# Fitting a minibinder to the sheet of a histidine kinase

A tryptophan lay on the face of a β-sheet in the target, a histidine kinase from an unclassified Streptomyces. Around it were other aromatic rings, small nonpolar side chains and an acidic rim. The binder was a 66-residue miniprotein. All structures here were predicted, and every reported effect came from a computed assessment of the interface, with nothing measured.

Target sequence: MVTAWEVVQSAVSEVEQYRRVAATEIEPCRIRGDFVADLSHLLAELIENALVYSGVLLPVEVYGWRELDEYCLAVVDWGIGMSPEELARANARLSGHESFLVAPTRYLGHYVAGRLTGRLGAHVELRPTEGSGITAYVGLPAAVLVEEAGVRAAT

Starting binder sequence: SVIIRLVNKAGKELMAEYPDEVYELIERFLKSGNRYSTLRFKNFTVFFEFKIYKGQKYVSVFAHKN

Modelled complex:
Amino acid sequence: MVTAWEVVQSAVSEVEQYRRVAATEIEPCRIRGDFVADLSHLLAELIENALVYSGVLLPVEVYGWRELDEYCLAVVDWGIGMSPEELARANARLSGHESFLVAPTRYLGHYVAGRLTGRLGAHVELRPTEGSGITAYVGLPAAVLVEEAGVRAAT
Amino acid sequence: SVIIRLVNKAGKELMAEYPDEVYELIERFLKSGNRYSTLRFKNFTVFFEFKIYKGQKYVSVFAHKN
Repeated sequence: MVTAWEVVQSAVSEVEQYRRVAATEIEPCRIRGDFVADLSHLLAELIENALVYSGVLLPVEVYGWRELDEYCLAVVDWGIGMSPEELARANARLSGHESFLVAPTRYLGHYVAGRLTGRLGAHVELRPTEGSGITAYVGLPAAVLVEEAGVRAAT
Repeated sequence: SVIIRLVNKAGKELMAEYPDEVYELIERFLKSGNRYSTLRFKNFTVFFEFKIYKGQKYVSVFAHKN
């Protein structure tokens, strides 16, 4: 089992421009081992997307917090963002609504992220950051998280 | 009614320092109909999340002091 912090660090290590990524506030949460790789790869794709749309010189920020029975992650950039049409298409790819066979190869990362989202049972959504930029939100359901300590120790 | 959750220390600090302004930001967020919002306010990065849990409406506030 690993923590959300460790999964975020693993995801950051996958991207070439990792020095532009700041993971400053990741609330502790334990992730079930059978979801660690999928979550790490999902986050890596979202981080790489944020770096592309933020420009080379702008930082990308990663945050995480417990949200009742879920865990929320946010990948924030403060760049130029996407047009409304580009944003809608990116969200459609992330949801798995668009066929890979008809998508240009430059969007392969969004298609991969959409498949990983499905495997996790997660909610993923890109939204404009107020002012400028894009925030990618990931909502992880309880099934991805480890039970609270001491409740299920006997099984 | 909506319960406001102050998720972390910086979120509690934000609410304590700027209560009227944060209530206004929450009201705008609720009117937007969005599940999530990210913005800068003063020297904070602020995240709002709306969620219905066991029939109760929540707005969670998570923040980072820059």

Each variant was made from the best design so far, called the template, and compared with it. All changes were in the binder.

## The aromatic face and its borders

F62->G: a worse binder, by prediction. In the template, F62 on the binder's fourth strand rested against target Y63 and W65. Glycine kept no steady contact, and binder F47 also came away from target A74 and V76. The ring therefore seemed both to cover the aromatic face and to support the packing nearby.

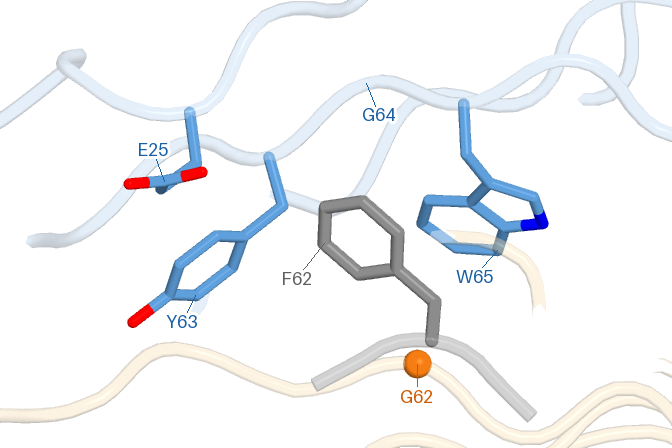
F62->G near target Y63 and W65, with the old side chain in gray, the new residue in orange and target residues in blue. Each close-up shows one of several predicted models, with close polar atoms joined by dashes; the text goes by what most predictions agree on, which may be fewer bonds.

Per the model, T45->Q/Y53->V probably impaired recognition of the target. On the binder's third strand, glutamine still met target W78 as threonine had, but valine only grazed target L68, where tyrosine had covered L68 and D69. Binder T38 also lost its hydrogen bonds to target E130 and Y137. The cost could not be assigned to either change alone.

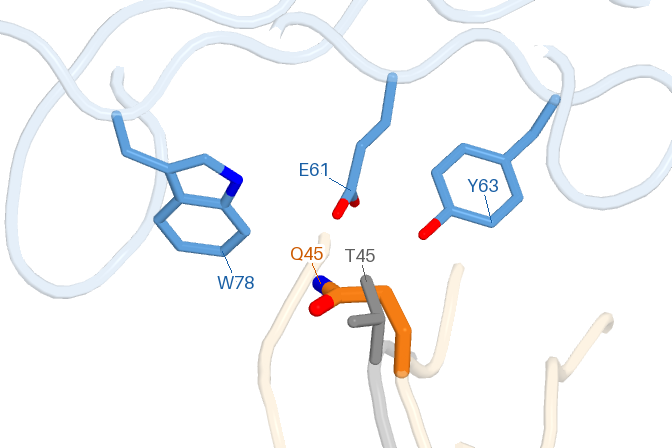
T45->Q beside target E61, Y63 and W78.

Carrying L39->D/Y58->R, the binder formed a predicted interaction far weaker than that of the template. L39 on its second strand had lain against target E130, and Y58 on its fourth against target L68. The variant could not be placed reliably. Aspartate beside a glutamate may have been repelled, and arginine may have made a poor partner for leucine.

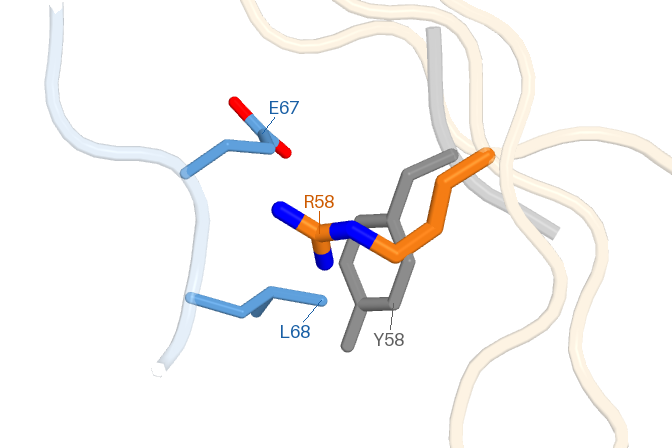
Y58->R beside target E67 and L68.

V7->I/Y36->I was likely a wash for predicted binding. In a binder loop, I7 touched target W65 as valine had. On the second strand, I36 kept target Y137, exchanged H123 for W65 and made a backbone hydrogen bond to R127. Binder R35 lost its salt bridge to target E70, so gains and losses may have balanced. The template was retained.

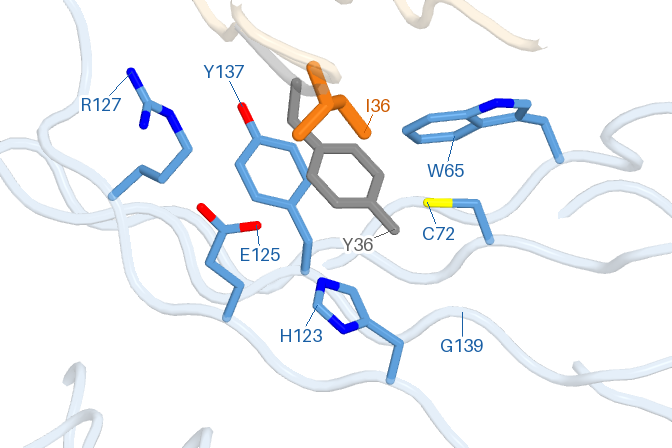
Y36->I among target W65, H123, R127 and Y137.

F47->Q: a far worse binder in the prediction. From the binder's third strand, F47 had reached across target Y63, W65, A74 and V76. With glutamine, no dependable arrangement of the complex emerged. Small aliphatic residues bordered by rings offered a natural seat for phenylalanine, and a flexible polar amide was probably unable to replace that hydrophobic packing.

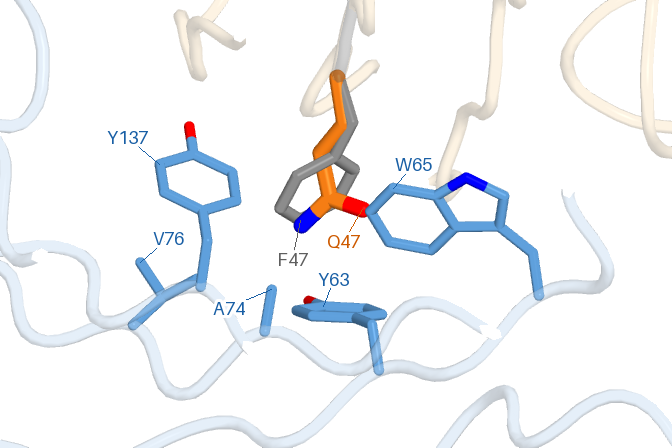
F47->Q overlaid on the template's pose, with target Y63, W65, A74 and V76.

Per the model, R5->L/H64->G probably weakened recognition. Leucine on the binder's first strand preserved contact with target L68 but gave up arginine's salt bridge to E67. On the fourth strand, glycine only brushed target E25 and Y63, against which histidine had rested. Either loss could have mattered, and new contact between binder T45 and target Y63 did not compensate.

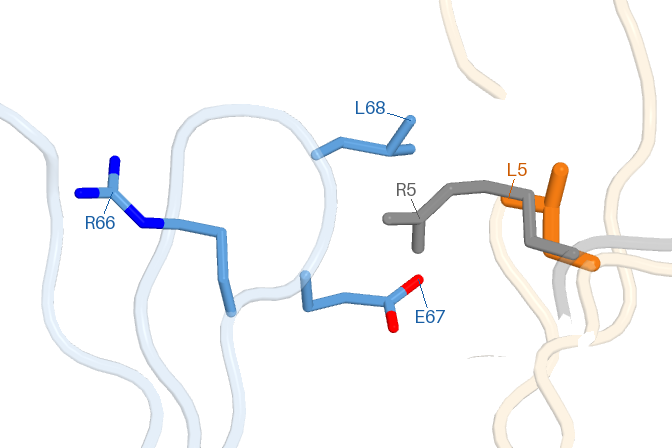
R5->L beside target R66, E67 and L68.

With F62->H, the binder's modelled interaction was weaker than the template's. Histidine stayed against target W65 but lost Y63, while binder V7 left target W65 and binder K51 lost its salt bridge to target D69. A ring alone was apparently insufficient: together with the glycine result, this suggested a need for phenylalanine's larger nonpolar surface.

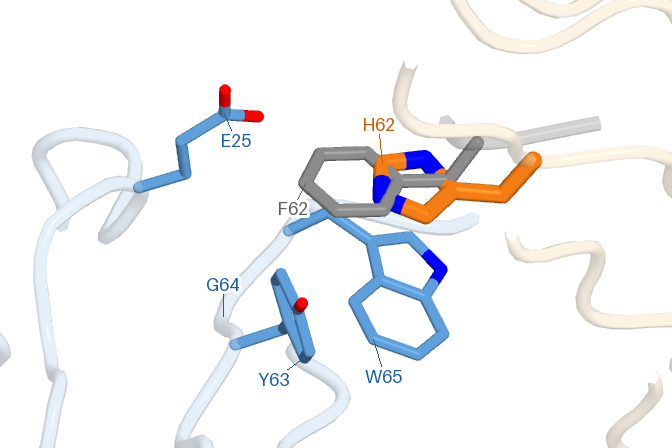
F62->H near target E25, Y63 and W65.

F62->E was likely a large setback for predicted binding. The ring that had covered target Y63 and W65 was gone, and the binder had no trustworthy placement. Glutamate fared worse than glycine or histidine, plausibly because it both removed hydrophobic surface and brought a negative charge near target E25 and E27. The starting design remained the template.

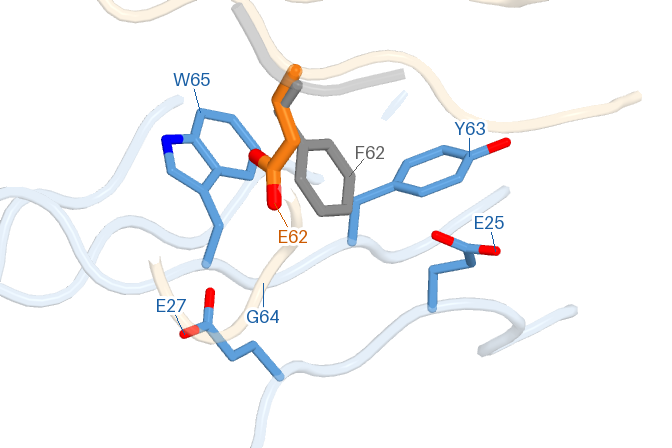
F62->E overlaid on the template's pose, with target E25, E27, Y63 and W65.

## The acidic edges and the central strands

N8->Q/Y23->K: a better binder, as computed. In the binder's loop, the longer glutamine hydrogen-bonded to target E27, whereas asparagine had reached E25. Position 23, in the binder's second helix, had no lasting target contact before or after. Elsewhere, binder S37 gained a hydrogen bond to target E130, and binder E49 no longer sat close to the like charge of target E70. Neither change could be credited separately, and both entered the template.

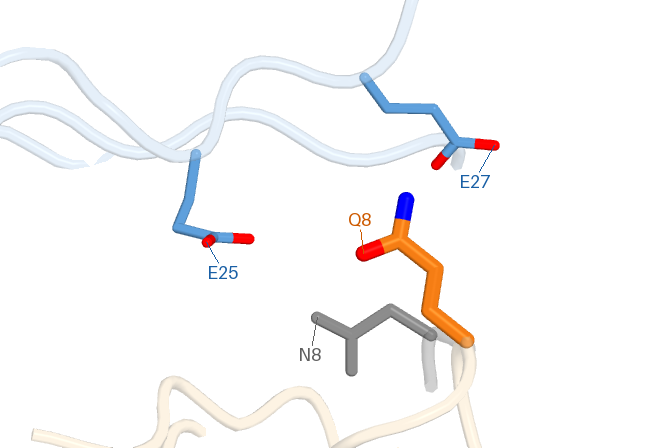
N8->Q beside target E25 and E27.

Per the model, T45->Y/F47->W probably impaired recognition severely. Binder T45 had adjoined target W78, and binder F47 had occupied the patch over target A74 and V76. The variant yielded no credible pose from which to read new contacts. Enlarging neighboring side chains on the same face of the third strand may have kept the sheets from meeting closely.

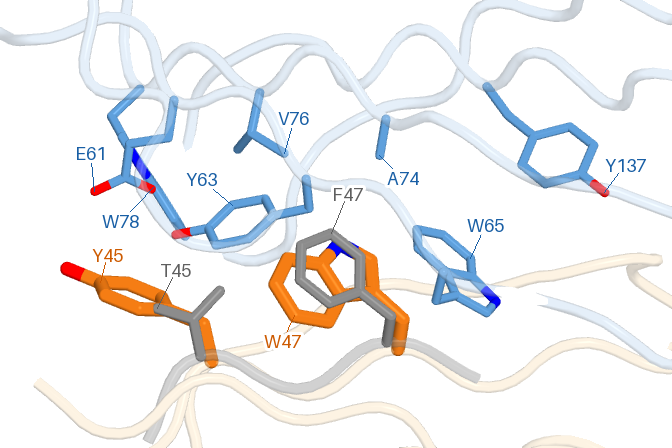
T45->Y/F47->W among target Y63, W65, V76 and W78.

Carrying T38->V/F47->W, the binder had a far weaker predicted interaction than the template, and its position was again uncertain. On its second strand, T38 had nestled against target V76, T129 and T135 and hydrogen-bonded to T135 and Y137. Valine offered a similar shape without the hydroxyl. Tryptophan, shared with the previous variant, may have been too bulky, but it was never tested alone.

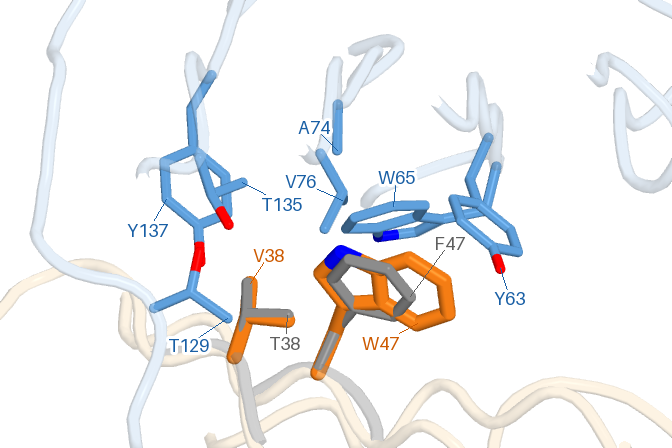
T38->V/F47->W overlaid on the template's pose, with target W65, V76, T135 and Y137.

E49->V was likely an improvement in predicted binding. Glutamate on the binder's third strand had pressed against target E67, bringing negative charges together. Valine kept the contact without the charge, and its branched side chain was well suited to a strand. Binder F47 also reached target Y137, and binder V7 met target W65, although the salt bridge from binder R35 to target E70 was lost. Relief of repulsion was the simplest explanation, and V49 joined the template.

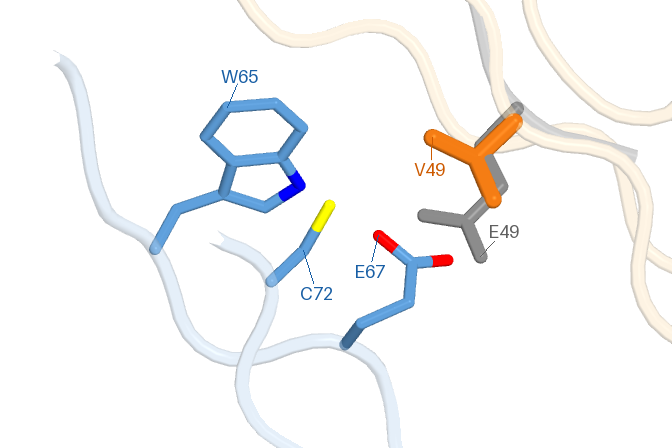
E49->V beside target W65, E67 and C72.

Q8->N/Q56->E: a better binder, according to the prediction. The restored asparagine lost glutamine's hydrogen bond to target E27 and only skimmed E25 and E27. Position 56, on the binder's fourth strand, made no steady contact in either form, while binder F62 gained contact with target E25. These small shifts did not explain the gain. Both changes were carried forward, alongside K23 and V49.

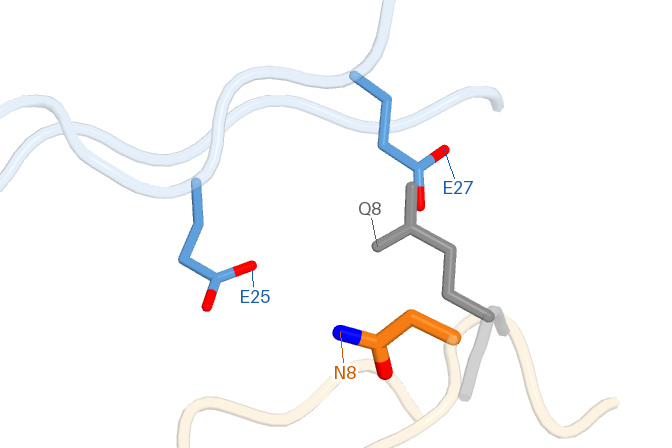
Q8->N beside target E25 and E27.

## The flanking loops and the sheet between them

Per the model, R35->E probably left recognition intact. In the current template, this binder loop arginine lay against target H123 and once more formed a salt bridge with E70. Glutamate instead hydrogen-bonded to target H123, while approaching the like charge of E125. The new bond may have offset the less favorable charge. The change was not adopted.

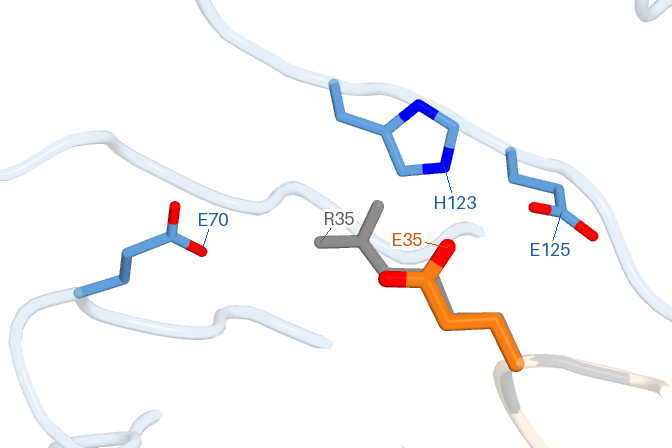
R35->E among target E70, H123 and E125.

Bearing F47->H/F48->Y, the binder made a weaker computed interaction than the template. Histidine retained target Y63 and W65 but lost A74, V76 and Y137. Next along the binder's strand, F48 had scarcely reached target Y137, and tyrosine made no steady contact. Incomplete filling of the hydrophobic patch was a plausible cause, consistent with the glutamine result at position 47, though Y48 could have contributed.

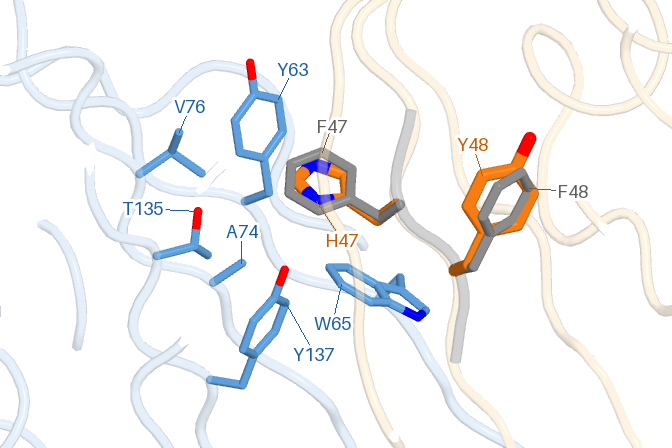
F47->H/F48->Y near target Y63, W65, A74, V76 and Y137.

R5->I was likely a setback for modelled binding. Isoleucine still lay against target L68, but it could reproduce neither arginine's salt bridge with target E67 nor its hydrogen bond to the backbone of target R66. This single change echoed the earlier variant containing leucine, and suggested that the acidic edge favored a long, positively charged donor over nonpolar contact alone.

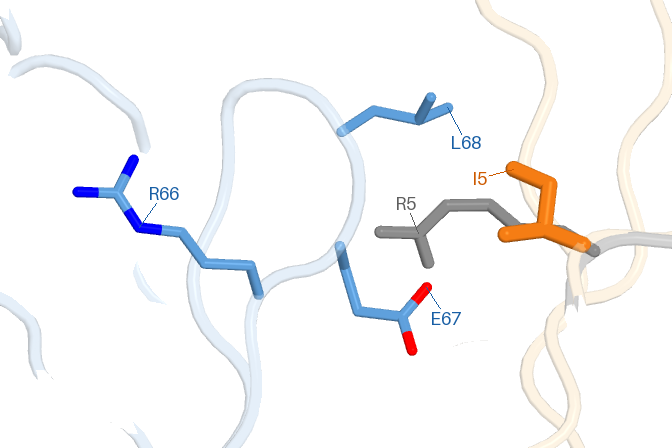
R5->I beside target R66, E67 and L68.

S60->R/H64->W: a far worse binder, by computation. On the binder's fourth strand, S60 had hydrogen-bonded to target E67, while H64 had rested against target Y63 and hydrogen-bonded to E25. No reliable complex emerged for the variant. Although arginine complemented the nearby target glutamate in charge, both replacements were larger, and either may have crowded the interface.

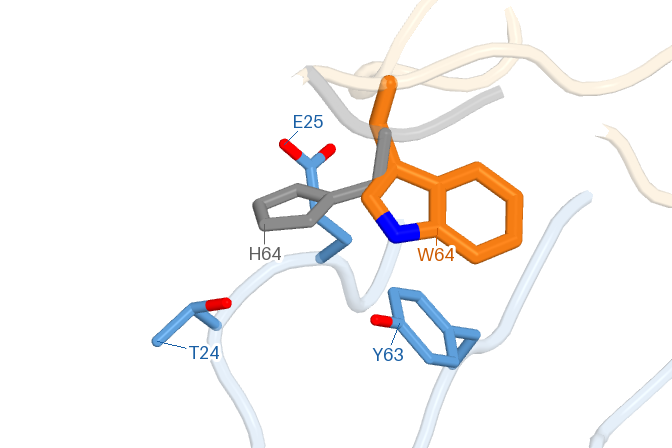
H64->W overlaid on the template's pose, with target T24, E25 and Y63.

Per the model, Y53->F probably preserved recognition of the target. Phenylalanine on the binder's third strand covered target L68 and D69 just as tyrosine had. The hydroxyl thus appeared dispensable, with the ring supplying a reach that valine had lacked earlier. The template kept Y53.

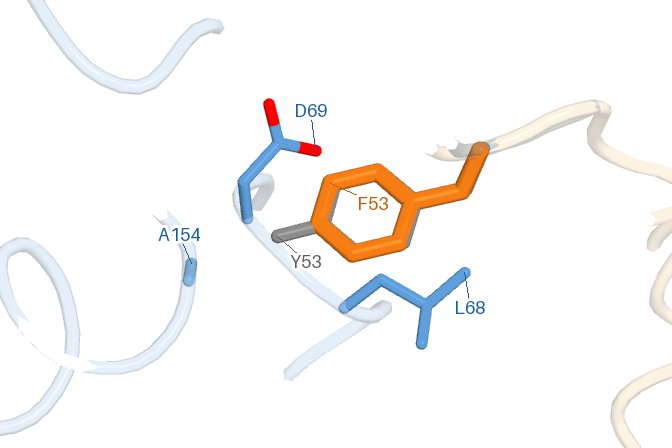
Y53->F beside target L68 and D69.

## The interface as a whole

The best design carried Y23->K/E49->V/Q56->E, with position 8 returned to asparagine. It was predicted to bind far better than the starting design, and its interface was modelled with confidence. Of the retained changes, only E49->V had been tested alone or made steady contact with the target.

Final binder sequence: SVIIRLVNKAGKELMAEYPDEVKELIERFLKSGNRYSTLRFKNFTVFFVFKIYKGEKYVSVFAHKN

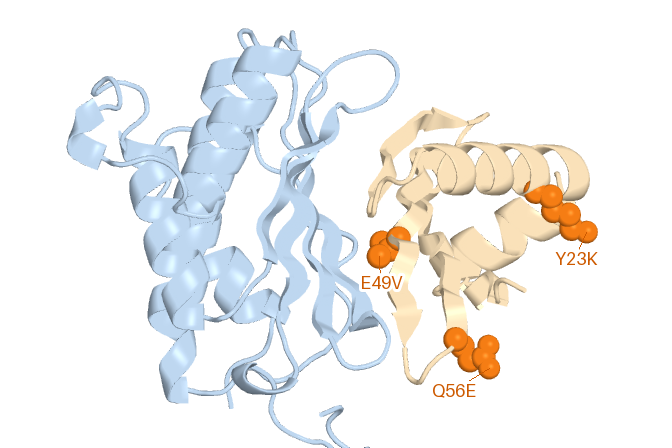
The final complex, with the target in pale blue, the binder in pale orange and side chains that differ from the start as orange spheres.

The predictions favored a binder sheet with phenylalanines at positions 47 and 62, both covering target Y63 and W65, and the former extending over A74, V76 and Y137. Around this center they favored arginine at binder position 5 to pair with target E67, and an uncharged valine at position 49 beside that same glutamate. Either tyrosine or phenylalanine served at binder position 53, against target L68 and D69, and position 35 tolerated either charge.

Evidence from paired changes was less direct, but it supported keeping binder T38 for hydrogen bonds to target T135 and Y137, binder L39 and Y58 for packing, and the modestly sized polar residues T45, S60 and H64. The predictions disfavored smaller or more polar replacements for the central phenylalanines, an acid facing target E67, and a purely nonpolar side chain at binder position 5. They also argued, less certainly, against added bulk where the two sheets met.